The target was a cupin type-2 domain-containing protein from Gammaproteobacteria.

Target sequence: MIRFLTFTFLAVSISANAATSTDLVKSTTTWDGHKLPPYSLVQPEVTIKEIIIEPGEKLPWHQHPVINAGVLISGELTVHTEEKSLNMKAGDSLVELVNTSHYGENTGKVPAKIIVFYLSEKNQKVTVLDK

Starting binder sequence: GEEEEMEILREAFRRAFEEGSEAGAEFLLENPTEESFNEVRFHAWMAFYDDPDFAGTAEDRRRFVRFQRALEKRWEARQ

This is the structural model for those sequences.
Amino acid sequence: MIRFLTFTFLAVSISANAATSTDLVKSTTTWDGHKLPPYSLVQPEVTIKEIIIEPGEKLPWHQHPVINAGVLISGELTVHTEEKSLNMKAGDSLVELVNTSHYGENTGKVPAKIIVFYLSEKNQKVTVLDK
Amino acid sequence: GEEEEMEILREAFRRAFEEGSEAGAEFLLENPTEESFNEVRFHAWMAFYDDPDFAGTAEDRRRFVRFQRALEKRWEARQ
């Protein structure tokens, strides 16, 4: 008399986590819709700025002669041109304006912290007065 | 020159932080560095935030904002 042993296999699902990648921004235009200028550098220089804008602070009008992009880490920030405004909240990113007058304003109740990346020619000023 | 402008801006900041925002604003307007208000603000902003001697604690940034508002009020009154 042969007894059959039933062997039940419990299938264990193993989830493998992999690195993920998400574009926060990918664009050939500035946030206001202008085409980014063609890029040519002899000696590139990278600058990453942390900019803290206090509640109720309005920055002066200025320009950037170079391609620049940023991520708002905390607080609220509104970017103004003569024609348009961009309202940013924490986690938002932008491709900032090139050779176009603008200013930032914190209309919120806490400091706004934004990280901005600039790619310029060596020793080029990345922030300049209006023309 | 640029060196003279920086000396004026640093004295205006010293007065604003030690004597009060109105004193700093009065000094800067009595010693004008630029012709337009936006140019005055821009140079003051660049000098303050890029100068390690004015290292940006939250309190220092708030003092600078008060100074900028005092400057704006007095500029408008003189136009």

All structures and changes in binding described here were computed, and none was measured.

The first step, Arg41Gln/Arg61Trp, replaced two binder arginines. Arg41, in helix 3, hydrogen-bonded to the backbone of target Lys58 and lay against Pro60, while Arg61, in helix 4, touched target Ile52 and formed a salt bridge with Glu54. Predicted binding after these mutations was sharply reduced, and the variant could not be placed reliably on the target. Glutamine has less reach than arginine and tryptophan cannot form a salt bridge, so either change may have been responsible.

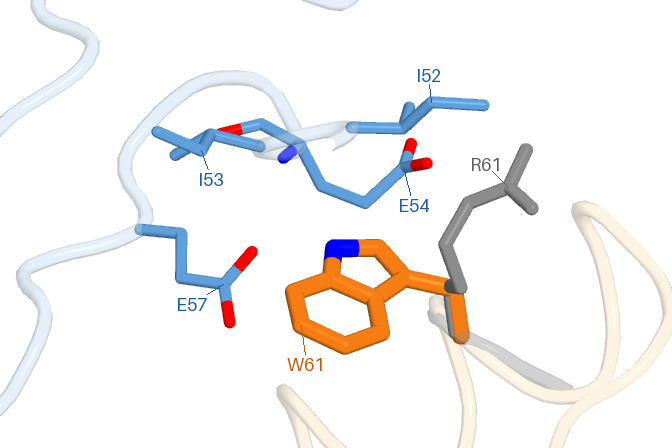
Arg61Trp overlaid on the earlier pose near target Ile52, Glu54 and Glu57, with the old side chain gray, the new one orange and target residues blue. In every panel, a dashed line is a polar contact in that particular model; the description keeps to bonds found in a majority of the models.

Arg61Gln/Val65Ile altered the same arginine and its helix 4 neighbor Val65, which rested on target Glu54 and Glu57. Carrying this pair, the binder was greatly impaired in predicted binding relative to the starting design. No dependable complex emerged. Removing the charge opposite Glu54 was a plausible cause, as was crowding by the larger isoleucine.

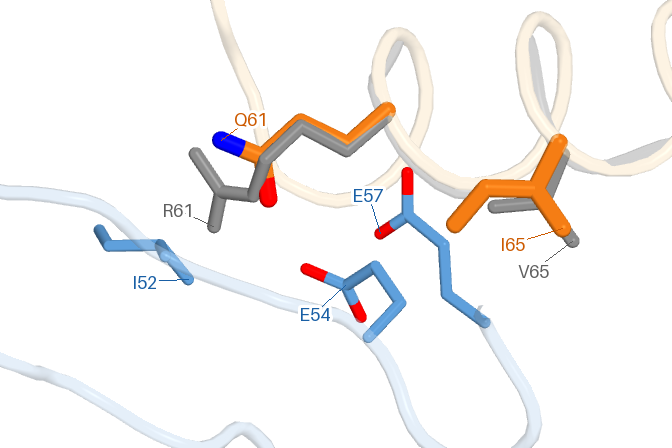
Arg61Gln/Val65Ile overlaid on the earlier pose, beside target Ile52, Glu54 and Glu57.

Glu39Phe/Arg41Ile changed binder Glu39, which lay against target Leu129 from helix 3, along with the arginine that bonded to the target's Lys58 backbone. The variant's modelled grip loosened drastically, leaving its position uncertain. Isoleucine has no side-chain hydrogen-bond donor, and any benefit of offering phenylalanine to a leucine was apparently too small to compensate.

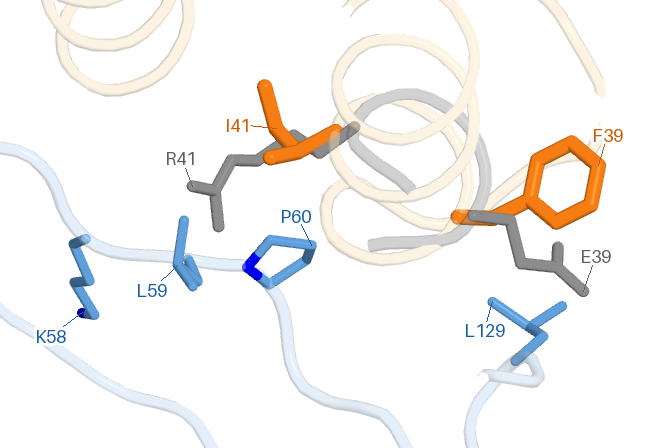
Glu39Phe/Arg41Ile with target Lys58, Leu59, Pro60 and Leu129.

Met46Ala/Tyr49Thr shortened two helix 3 side chains: Met46, which grazed target Thr127, and Tyr49, which hydrogen-bonded to target Glu57. When these mutations were introduced, predicted binding was severely weakened, with no well-defined arrangement of the two proteins. Reduced packing may have mattered, but the effects of the two truncations could not be separated.

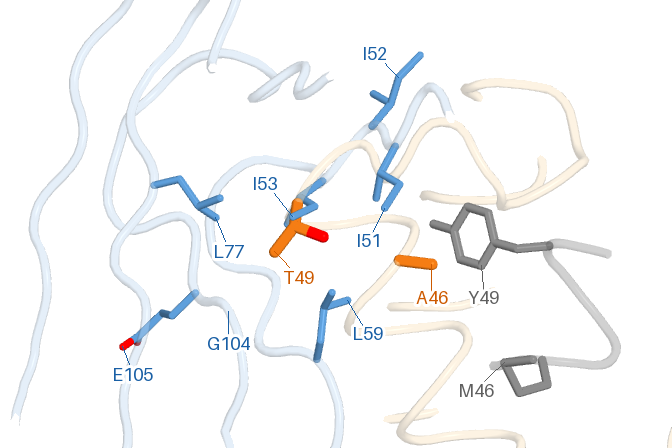
Met46Ala/Tyr49Thr overlaid on the earlier pose, near target Ile51, Ile52, Ile53 and Leu59.

Tyr49Phe/Gln68Tyr removed the hydroxyl that bonded to target Glu57 and enlarged Gln68, a helix 4 residue that brushed the same glutamate. With this pair, the binder was predicted to rank far below the starting design. Its placement was unreliable, so the lost hydroxyl could not be distinguished from the added bulk as a cause.

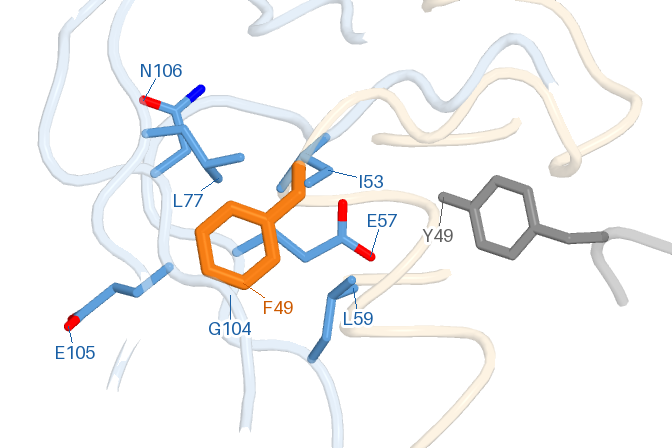
Tyr49Phe overlaid on the earlier pose, near target Ile53, Glu57 and Leu59.

Asn38Leu/Trp45Tyr acted on helix 3, where Asn38 touched target Trp61 and hydrogen-bonded to its backbone, and Trp45 covered target Leu59 and Pro60. Computed binding after this step fell steeply, and no convincing complex was obtained. Leucine cannot reproduce the amide's hydrogen bond, and tyrosine offers a smaller ring surface, so both mutations may have contributed.

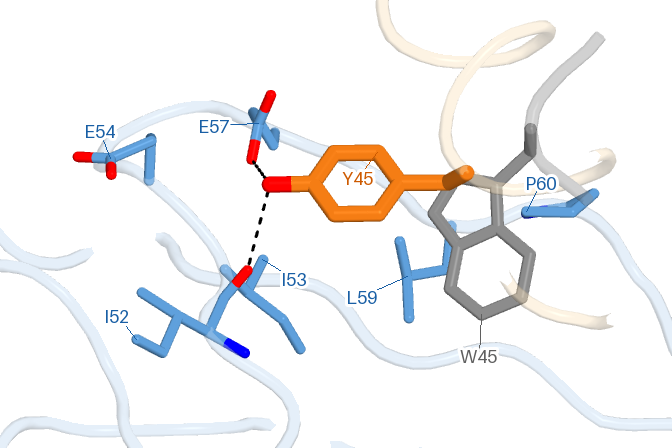
Trp45Tyr with nearby target residues, including Glu57, Leu59 and Pro60.

Phe13Leu/Glu35Ser changed a residue in the binder's helix 1 and another in the loop before helix 3, neither in steady contact with the target. Carrying these mutations, the binder was improved in predicted binding and became the best design so far. The new side chains also stayed clear of the target, so contacts did not explain the gain. An effect on the binder's own fold was possible.

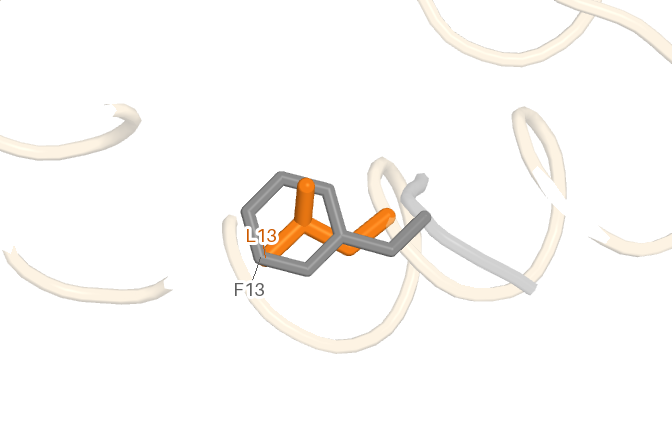
Phe13Leu, with no target residue close enough to be drawn.

Pro32Ser replaced a proline in that same binder loop, again without a lasting target contact. The predicted grip on the target tightened, and the mutation was kept alongside Phe13Leu/Glu35Ser. Ser32 made no steady contact either. Serine allows more backbone freedom than proline, which may have let helix 3 settle more favorably.

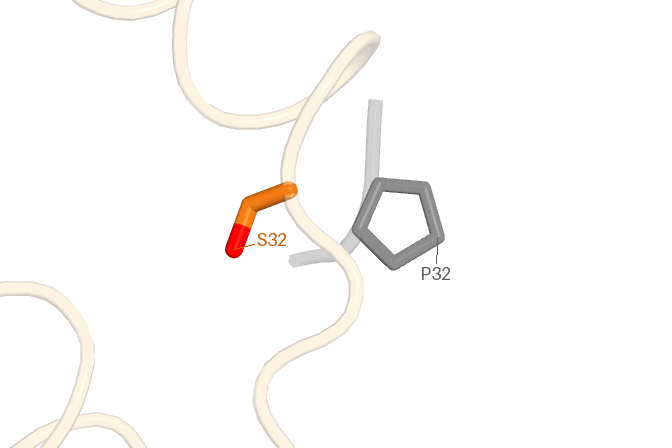
Pro32Ser, with no target residue within drawing distance.

Met6Glu/Tyr49Glu changed binder Met6, away from the interface in helix 1, and binder Tyr49, which in the best design so far lay against target Lys49 and Ile51. When the pair was introduced, predicted binding was left essentially unchanged, and it was not retained. Glu6 stayed off the target, Glu49 only skimmed the lysine, and the salt bridge from binder Glu2 to target Lys125 disappeared. Neither that bridge nor the tyrosine's packing seemed indispensable.

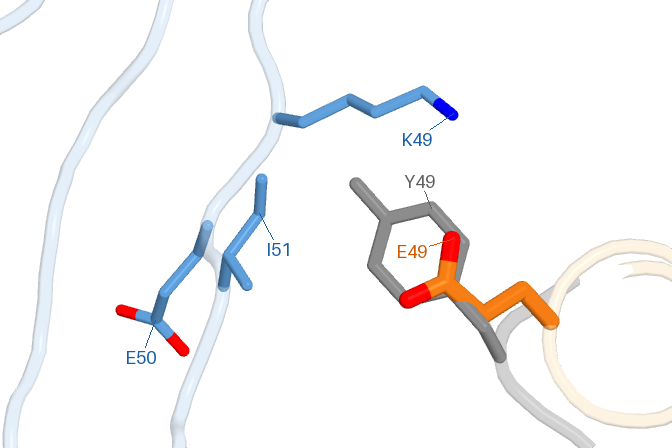
Tyr49Glu beside target Lys49, Glu50 and Ile51.

Glu2Met/Asp50Pro removed two binder acids: Glu2 in helix 1, paired with target Lys125, and Asp50 in helix 3, paired with target Lys49. With these mutations, the binder was expected to rank far below the best design so far, and its bound position was unresolved. Since the Glu2 bridge had just been lost at no evident cost, suspicion fell more on Asp50Pro, which both removed a charge and put a helix-breaking residue into a helix.

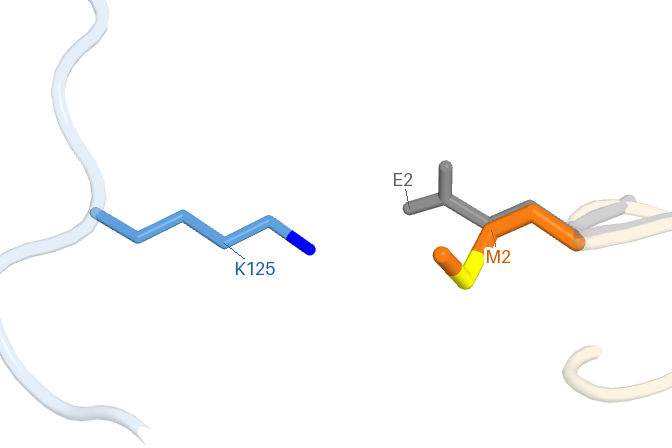
Glu2Met overlaid on the earlier pose, near target Lys125.

Arg69Lys exchanged one basic residue for another at a helix 4 position with no steady target contact. Predicted binding after the mutation was about the same, and the arginine stayed. The lysine did not engage the target either, consistent with a peripheral position that tolerated either side chain.

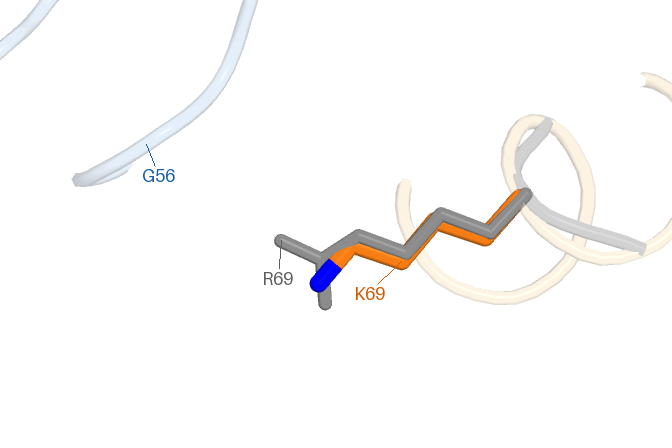
Arg69Lys near target Gly56.

Arg61Glu/Phe64Leu reversed the charge of the binder residue paired with target Glu54 and trimmed Phe64, which lightly touched target Glu57 from helix 4. Carrying both, the binder was severely impaired in modelled binding relative to the best design so far. No trustworthy complex formed. Repulsion between the new glutamate and Glu54 was the likeliest explanation, although the leucine was not tested alone.

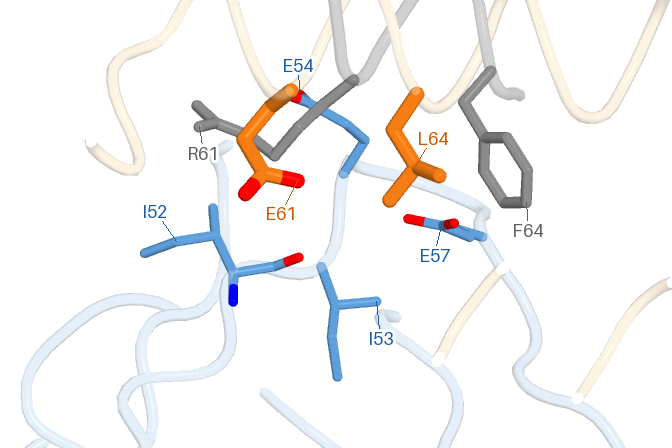
Arg61Glu/Phe64Leu with target Ile52, Glu54 and Glu57.

Asp50Glu/Arg61Lys preserved the binder's charges opposite target Lys49 and Glu54, respectively. The computed grip of this variant loosened greatly. Binder Glu50 still paired with Lys49, and binder Arg69 gained a hydrogen bond to the backbone of target Pro55, but Lys61 lost the salt bridge and only grazed Ile52 and Glu54. This suggested that the site needed arginine's reach and broad guanidinium group as well as its charge.

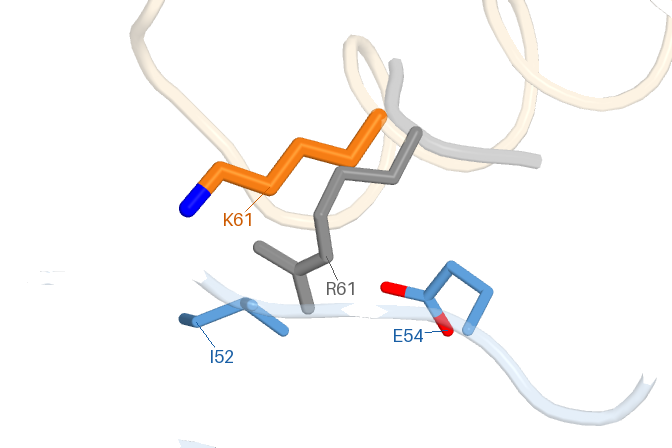
Arg61Lys beside target Ile52 and Glu54.

Phe64Met replaced the binder ring at the edge of target Glu57 with a flexible side chain. When it was introduced, predicted binding was left much as before, and it was not carried forward. Met64 had no steady target contact, while binder Tyr49 regained its hydrogen bond to Glu57. The ring's light touch probably contributed little, or the two changes offset each other.

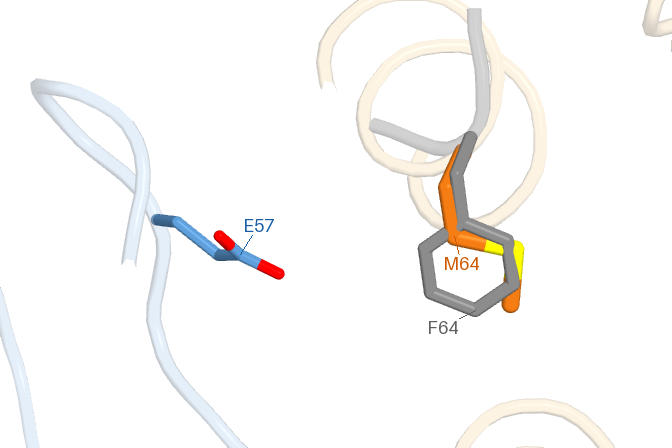
Phe64Met near target Glu57.

Glu39Leu made the binder residue lying against target Leu129 hydrophobic. With this single mutation, the binder was predicted to rank far below the best design so far. Leu39 still packed against Leu129, so the contacts did not account for the decline. The carboxylate may have served the binder's own structure or suited a partly solvent-exposed position.

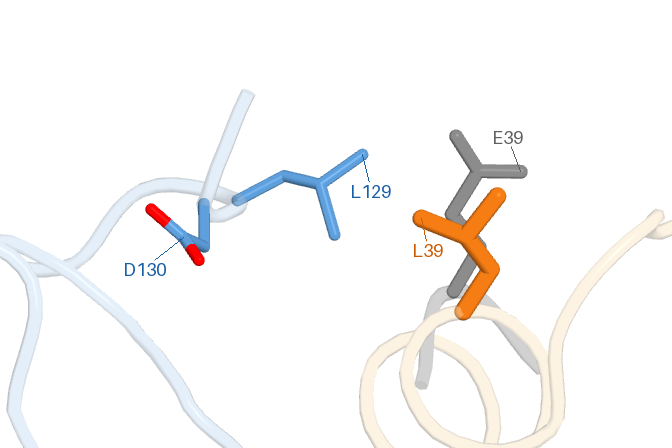
Glu39Leu beside target Leu129 and Asp130.

Glu39Gln/Val65Thr made near shape-preserving changes to the binder residues touching target Leu129 and the target's Glu54 and Glu57, respectively. Predicted binding after this step was clearly reduced. Gln39 kept its contact, whereas Thr65 drew back to a marginal one. Looser packing at position 65 could have been responsible, as could the missing charge at 39, which would also fit the leucine result.

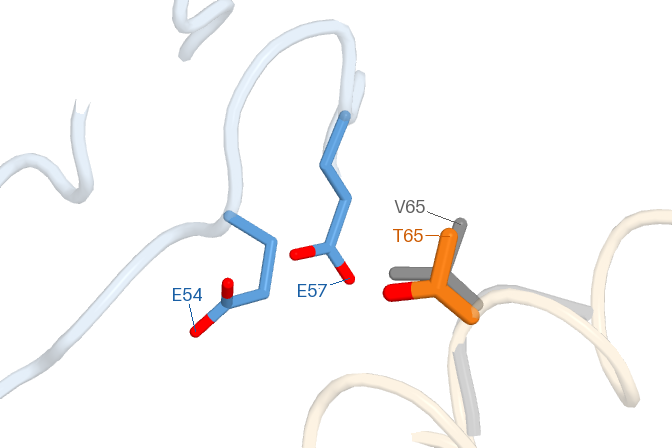
Val65Thr beside target Glu54 and Glu57.

Tyr49Gln/Arg61Lys changed the binder tyrosine resting on target Lys49 and Ile51, together with the arginine at target Ile52 and Glu54. Carrying the pair, the binder was strongly impaired in predicted binding. Gln49 merely brushed the target lysine, and Lys61 packed against Ile52 without bridging to Glu54. As glutamate had been tolerated at binder position 49, the missing salt bridge was the more probable cause.

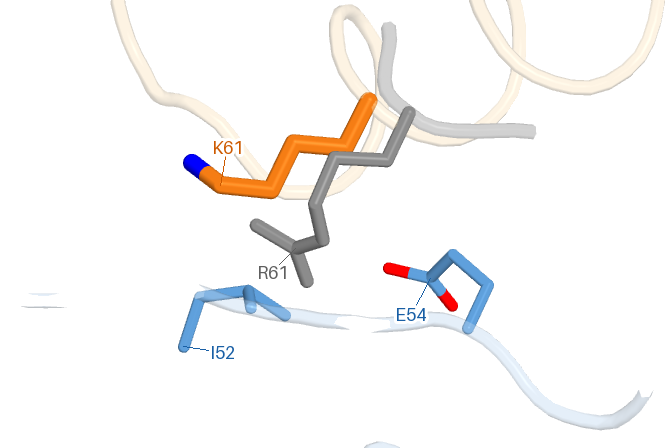
Arg61Lys with target Ile52 and Glu54.

Glu39Val/Val65Tyr put a β-branched residue where the binder met target Leu129 and a large ring where it met target Glu54 and Glu57. The variant's predicted grip loosened severely, and its location on the target became uncertain. Tyrosine may have overfilled the space that valine occupied, while position 39 once more lacked its carboxylate.

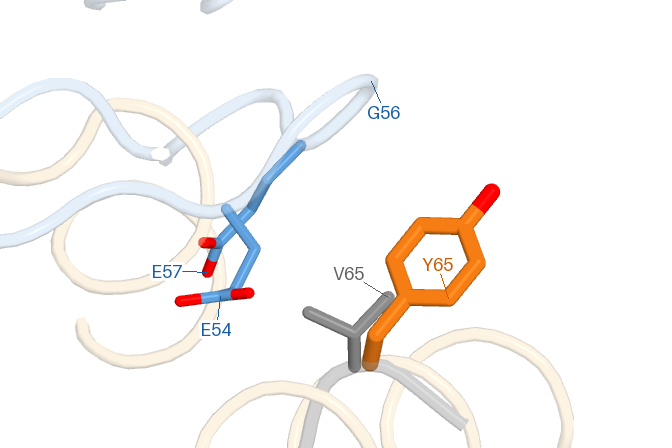
Val65Tyr overlaid on the earlier pose, near target Glu54, Gly56 and Glu57.

Glu34Gly/Tyr49Ala changed a binder loop residue with no steady target contact and the tyrosine lying against target Lys49 and Ile51. When these mutations were introduced, predicted binding was improved, and both were kept. Neither new residue held a contact with the target. A freer loop or the removal of a bulky ring may have helped helix 3 seat itself, but neither mutation could be credited alone.

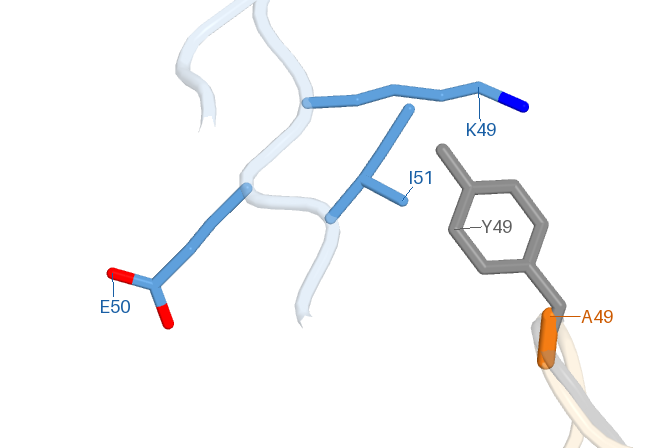
Tyr49Ala near target Lys49, Glu50 and Ile51.

This design, carrying Phe13Leu/Pro32Ser/Glu34Gly/Glu35Ser/Tyr49Ala, was the best overall. It was predicted to bind far better than the starting design, with a confidently modelled interface.

Final binder sequence: GEEEEMEILREALRRAFEEGSEAGAEFLLENSTGSSFNEVRFHAWMAFADDPDFAGTAEDRRRFVRFQRALEKRWEARQ

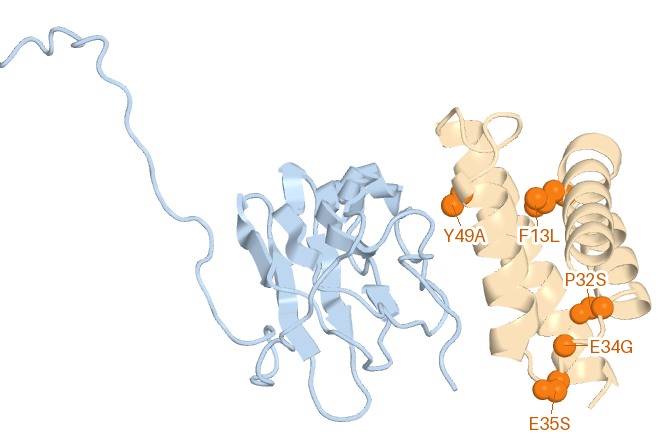
The whole final complex, with the target pale blue, the binder pale orange and the side chains that differ from the start as orange spheres.

The predictions favored a binder that laid large hydrophobic side chains from helix 3 across the target's loops. Phe42, which was never varied, covered target Pro60, His62, Thr127, Val128 and Leu129. Trp45 lay on target Leu59 and Pro60 and, in the final model, also on His62 and Thr127, while Met46 packed against Thr127. Polar side chains anchored this patch: binder Arg41 hydrogen-bonded to the backbone of target Lys58, and binder Asn38 to that of Trp61 and, by the end, to Asp130. Binder Glu2 added an apparently dispensable salt bridge to target Lys125.

The models also favored arginine at binder position 61 opposite target Glu54, a compact valine at 65, and glutamate at 39 despite its hydrophobic neighbor. Every variant that altered one of these fared worse, although only Glu39Leu was tested alone. The changes to avoid, on these predictions, were lysine in place of the bridging arginine, hydrophobic substitutes for the polar anchors or Glu39, and probably proline within helix 3. The predicted gains came with smaller or more flexible residues that made no steady target contact, mostly in the loop before helix 3, while the central contacts were left intact.